The target is a fatty acid-binding protein from the Asgard group.

Target sequence: MLLFFHKTMTIRIVTDSASDLPWDFARENNIKIVPLYMMVHDEVLKEDEKFDRDSYYQLFEDEKAFYHIPKLNLHSFVPNTSQPNPQDFEVAYLEQIKEGAKEIIVINVTAGLSGTTNSSNLAAKKVMRKQPDVKIYIIDAKSASYPEVILIRMALNLIKKKKYSGEQIAEILKEQAIKIRTIILLPTIRYLWKGGRLGRFGTAKFALGSLLKKKPIVTMNEEGFVETAGEAKDVHEGLIESLRLSLENAPKEPKAFTIVYGSRKDYAEELVDLIKEKYPKIEIEIAQSGGSVLSHLGPESIGLITDYTDDEHWK

Starting minibinder, 64 residues: GKEEEWQRLQKRFIKLYKQIDDIFDPLDPMSGDEGTEYFDRLVDEFFVLDKQFKETKRKMEALQ

All structures and effects described here are predicted, and none has been measured.

## Design 1: position 60

M60→V, in the binder's second helix, is predicted to weaken binding. Methionine rests against target L74, which the shorter, branched valine may fail to reach. The variant has no reliable docked model to confirm this.

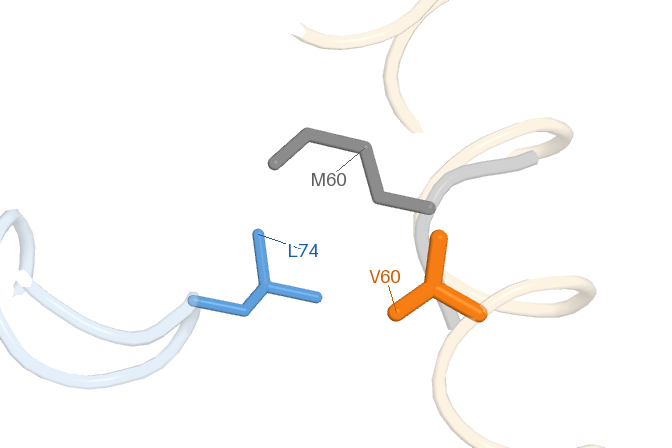
M60→V overlaid on the parent pose near target L74, with the old side chain gray, the new one orange and target residues blue. Each close-up shows one of several predicted models, with close polar atoms joined by dashes; the description keeps to bonds found in a majority of the models.

## Design 2: positions 21 and 39

D21→N + F39→Y scores below the parent sequence. In helix 1, D21 forms salt bridges with target R190 and K194 and hydrogen-bonds to Y67, though it lies near the like-charged E63. In helix 2, F39 lies against target L212 and K213. One replacement removes a charge and the other adds a hydroxyl; with no trustworthy pose, neither can be singled out.

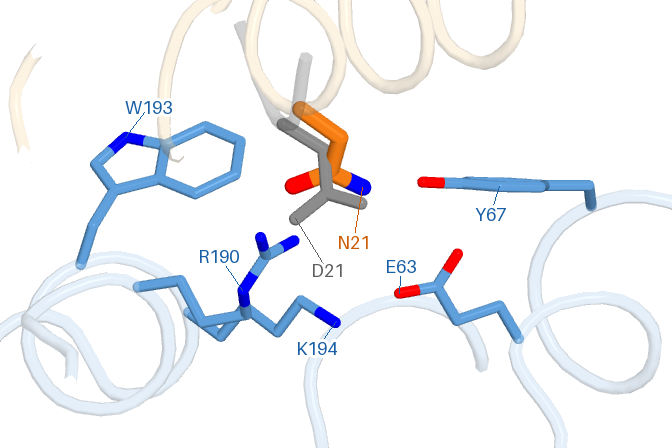
D21→N overlaid on the parent pose among target E63, Y67, R190, W193 and K194.

## Design 3: position 14

The calculation disfavors I14→F in helix 1. Isoleucine only grazes target Y67. A larger ring might crowd this spot, but the variant's placement is too uncertain to say.

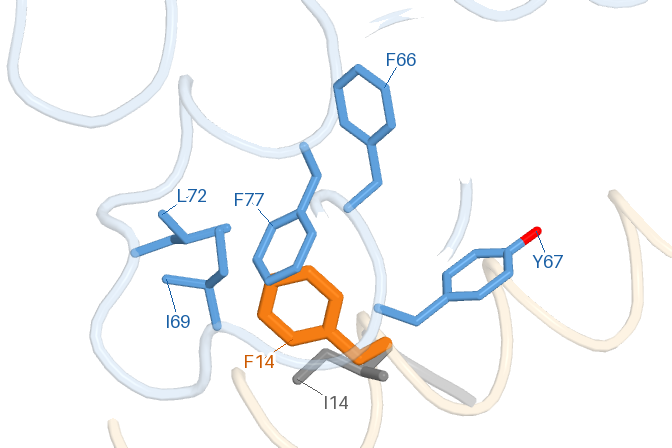
I14→F overlaid on the parent pose near target F66, Y67, I69, L72 and F77.

## Design 4: position 47

F47→K in helix 2 is predicted to be deleterious. Phenylalanine sits against target K205 and L208. No dependable pose emerges, but lysine would give up nonpolar surface and bring a positive charge close to another.

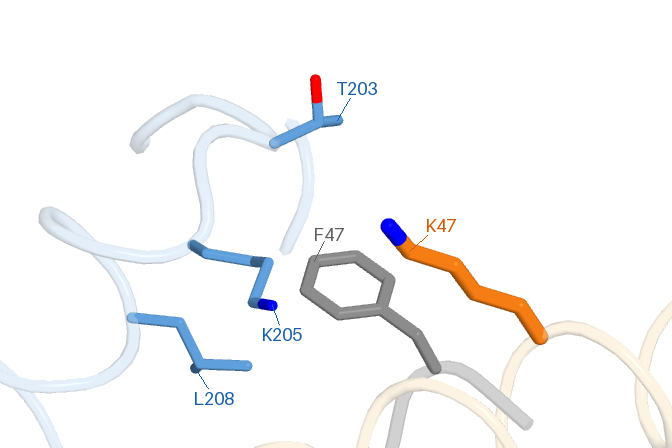
F47→K overlaid on the parent pose near target T203, K205 and L208.

## Design 5: position 39

F39→Q gives a far better predicted binder and becomes the parent sequence. Glutamine keeps the contact with target K213 and gives up L212. Elsewhere, binder D28 gains a hydrogen bond to target T188 and binder D21 settles against target K194, while binder V43, D44 and F47 lose contact with target K205. A flexible polar side chain may let the helices seat better than an aromatic ring does.

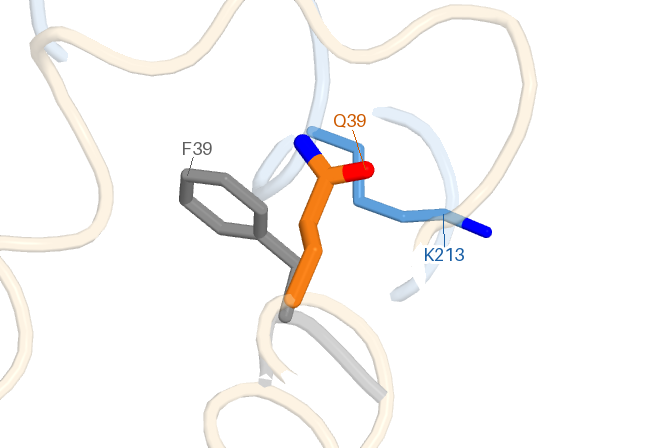
F39→Q beside target K213, with the old binder overlaid on the new pose.

## Design 6: positions 21 and 47

D21→M + F47→K scores far below the new parent sequence. Methionine cannot keep the salt bridges to target R190 and K194, and lysine replaces a ring that now covers target L208, G209 and L212. The complex cannot be modelled with confidence, and this pair alone does not separate the two effects.

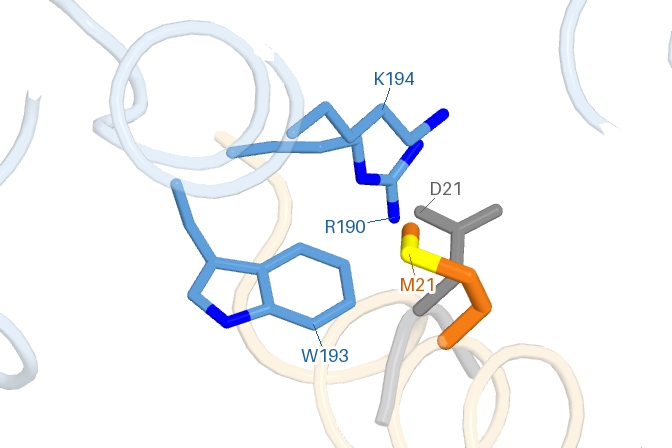
D21→M overlaid on the parent pose near target R190, W193 and K194.

## Design 7: positions 57 and 64

K57→Q + Q64→N is predicted to weaken binding. In helix 2, K57 only brushes target L74, whereas glutamine hydrogen-bonds to its backbone. At the binder's tail, the shorter asparagine loses Q64's hydrogen bond to the backbone of target K71. That loss may outweigh the gain, although the contacts do not settle it.

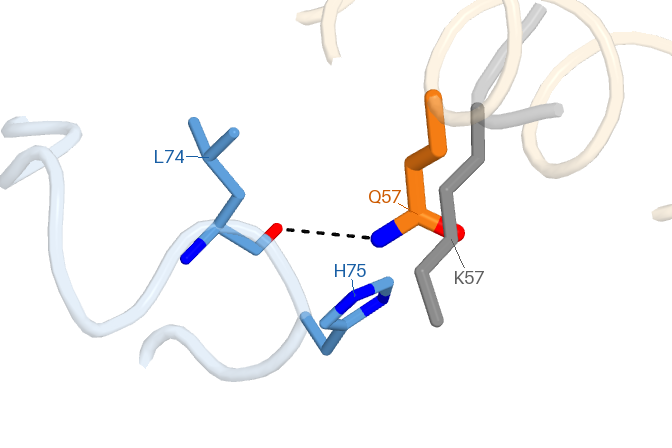
K57→Q beside target L74 and H75.

## Design 8: position 47

F47→K, now as the only change to the Q39 parent sequence, is strongly disfavored. Again there is no reliable pose. Target L208, G209 and L212 form a nonpolar patch that probably suits a ring much better than a charge. This replacement could by itself account for design 6.

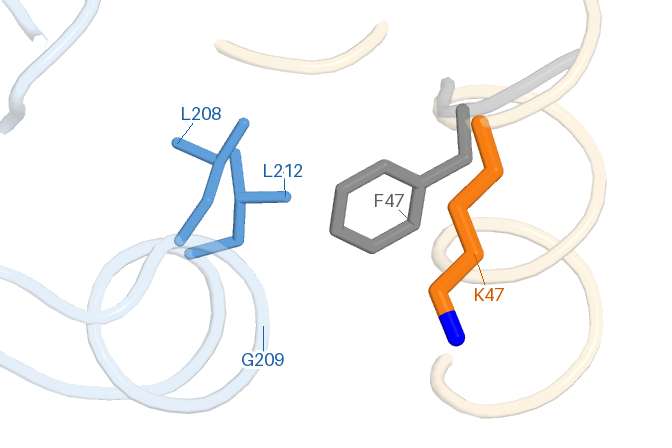
F47→K overlaid on the parent pose near target L208, G209 and L212.

## Design 9: positions 18 and 31

K18→Q + S31→D is a far poorer predicted binder. In helix 1, glutamine keeps lysine's contact with target Y67 and adds a hydrogen bond. In the binder's loop, S31 skims target K233 and D234, while aspartate finds no lasting partner. Binder D28 trades target T188 for a salt bridge to K215. That shift, or repulsion from target D234, may contribute, but neither replacement is tested alone.

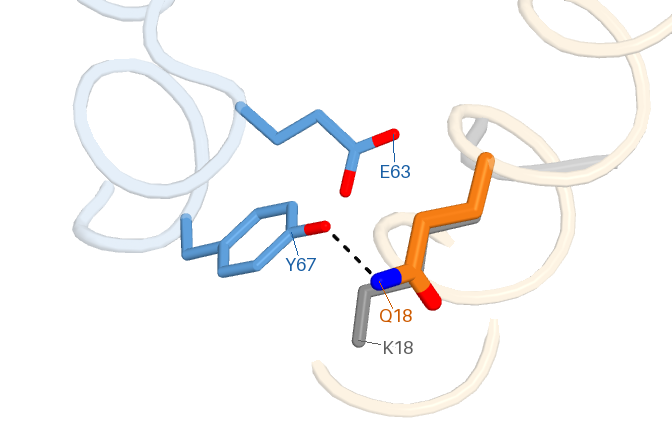
K18→Q near target E63 and Y67.

## Design 10: positions 21 and 26

D21→M + P26→I is predicted to be beneficial, and both join Q39 in the parent sequence. Methionine exchanges aspartate's salt bridges for packing against target R190 and W193. Position 26 has no stable contact before or after, though removing proline may steady helix 1. Binder Q10 and F13 also gain contacts with target L72. Either replacement could be responsible, but the charge at position 21 appears dispensable here.

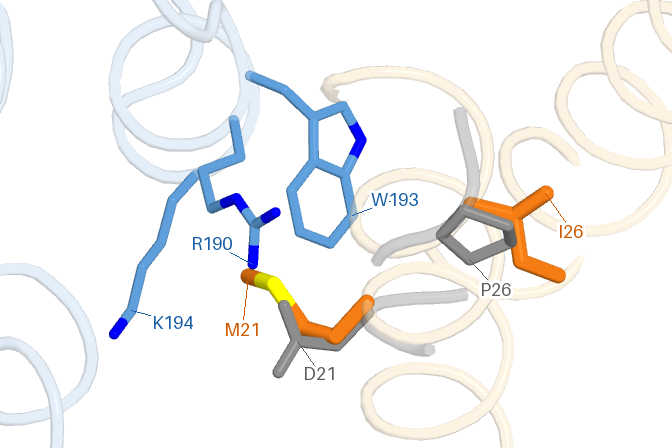
D21→M + P26→I with target R190, W193 and K194.

## Design 11: positions 24 and 44

F24→W + D44→N scores below the parent sequence. In helix 1, F24 nestles among target I189, R190, W193 and L212. Tryptophan loses the W193 contact, perhaps because its larger ring fits differently. In helix 2, asparagine gives up the salt bridge to target K205 that D44 makes in this parent. Both losses may matter.

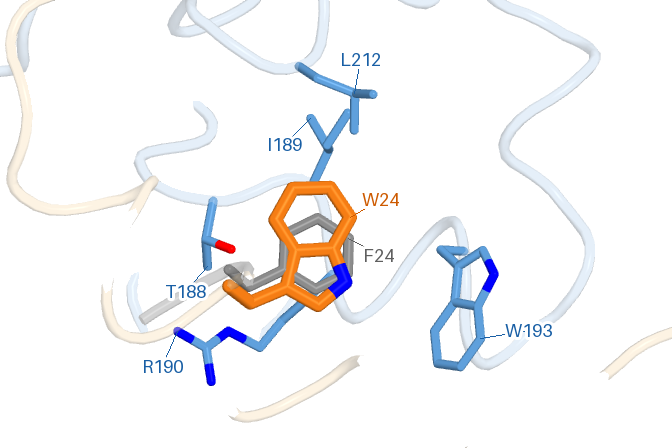
F24→W among target T188, I189, R190, W193 and L212.

## Design 12: position 44

D44→L is predicted to be deleterious. The salt bridge to target K205 disappears, and leucine makes no consistent contact in its place. Nearby, binder V43 loses target G209 and binder F47 loses target K205, suggesting that the charge pair helps hold helix 2 in place.

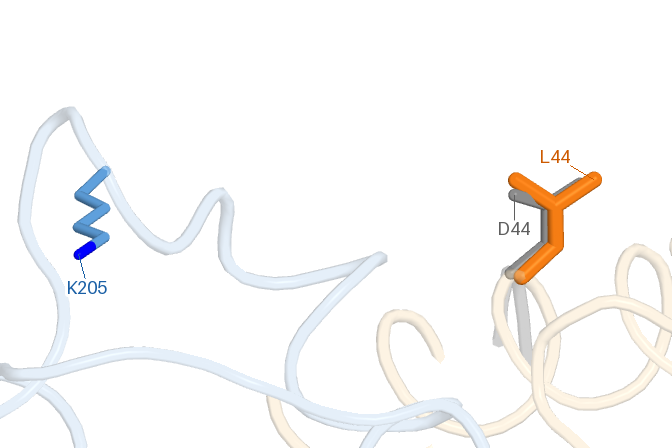
D44→L beside target K205.

## Design 13: positions 24 and 25

The calculation heavily disfavors F24→Y + D25→N. Tyrosine would bring a hydroxyl into F24's largely nonpolar pocket, while asparagine removes the charge that pairs D25 with target R190. Without a credible pose, either explanation remains an inference.

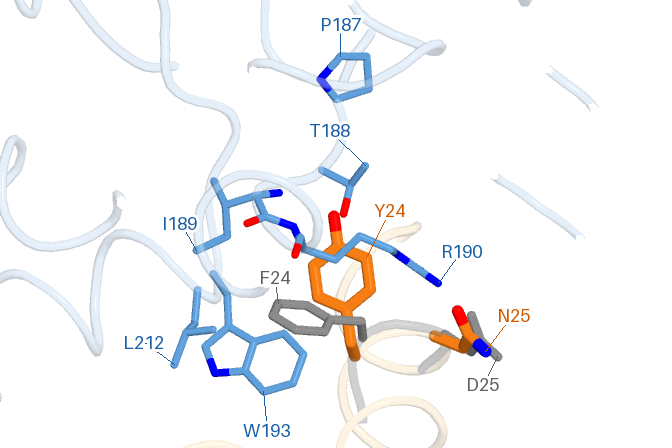
F24→Y + D25→N overlaid on the parent pose near target I189, R190, W193 and L212.

## Design 14: positions 24 and 44

F24→V + D44→Y is predicted to weaken binding greatly. Valine is probably too small to span target I189, W193 and L212, and tyrosine cannot form a salt bridge with target K205. Losing that bridge costs less in designs 11 and 12, which hints at a role for valine, but the pose is unreliable and tyrosine may carry its own penalty.

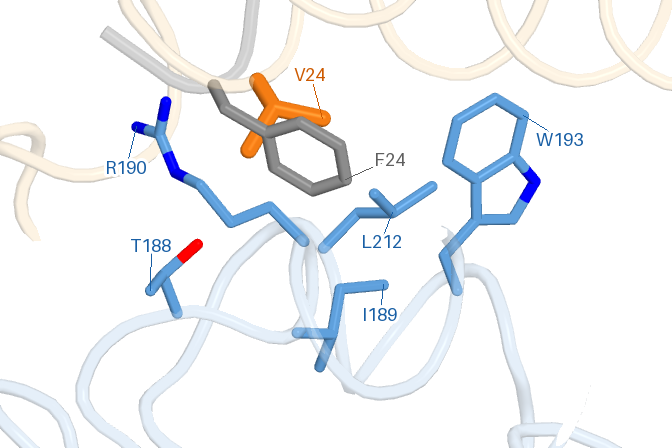
F24→V among target T188, I189, R190, W193 and L212.

## Design 15: position 28

D28→S in helix 1 scores far below the parent sequence. Aspartate hydrogen-bonds to target T188 and forms salt bridges with R190 and K215. Serine retains only a backbone hydrogen bond to K215, and binder Q10 and F13 lose their hold on target L72. A short, neutral side chain seems unable to anchor this basic site.

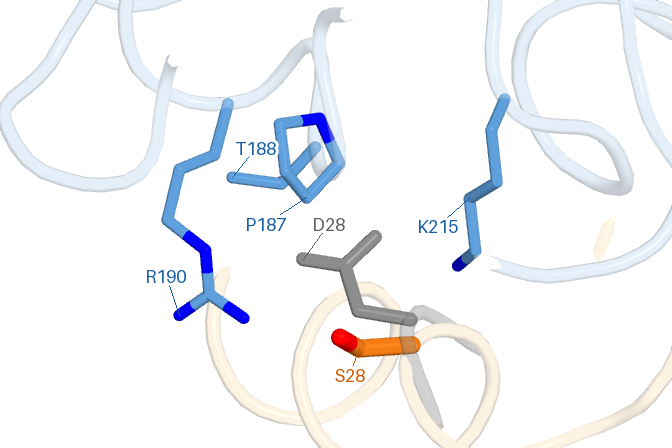
D28→S near target P187, T188, R190 and K215.

## Design 16: position 33

D33→W, in the binder's connecting loop, yields a poorer predicted binder. Aspartate forms a salt bridge with target K233, whereas tryptophan spreads across target K214, E231, A232 and K233. On such a charged surface, a complementary charge appears to be worth more than broader contact.

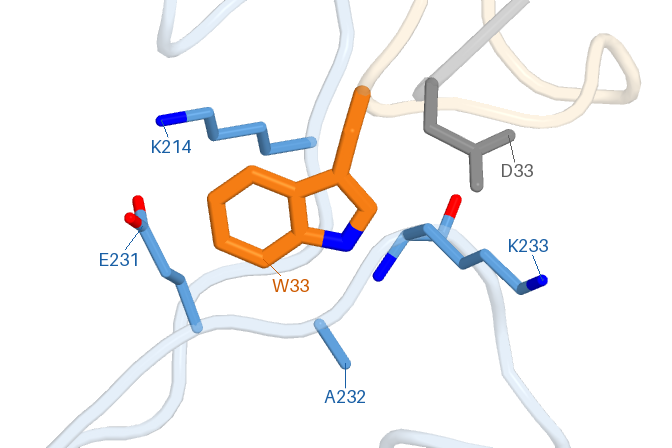
D33→W near target K214, E231, A232 and K233.

## What the predictions favor

Design 10 is the best of the series. It carries D21→M + P26→I + F39→Q, has a confidently modelled interface and is a far better predicted binder than the start.

Final sequence: GKEEEWQRLQKRFIKLYKQIMDIFDILDPMSGDEGTEYQDRLVDEFFVLDKQFKETKRKMEALQ

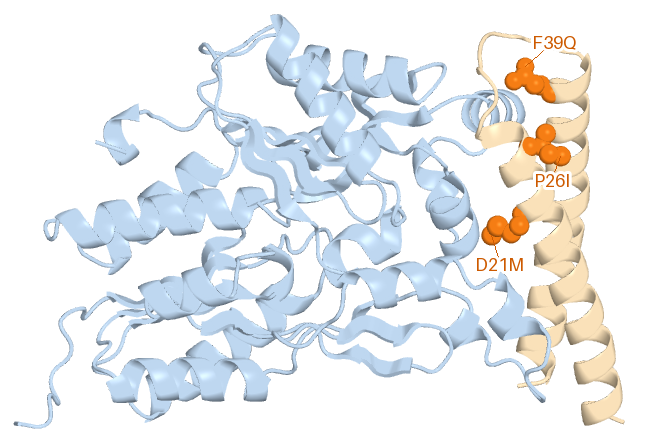
The final complex, with the target pale blue, the binder pale orange and side chains that differ from the start as orange spheres.

The predictions favor an aromatic core with matched charges around it. Binder F24 fills the pocket formed by target I189, R190, W193 and L212, and binder F47 covers target L208, G209 and L212. Binder F13, Y17, F46 and F53 extend this core over target F77 and W193, though they are never varied. Around it, the calculation prefers aspartate at binder position 28, facing target T188, R190 and K215, and less strongly at 33 and 44, facing target K233 and K205 respectively.

Glutamine is strongly favored over phenylalanine at binder position 39, and M21 and I26 are favored as a pair. The clearest replacements to avoid are lysine at 47 and serine at 28, followed by bulky nonpolar residues in place of the acids at 33 and 44, phenylalanine at 14 and valine at 60. Every design that alters F24 is also disfavored, although each carries a second replacement.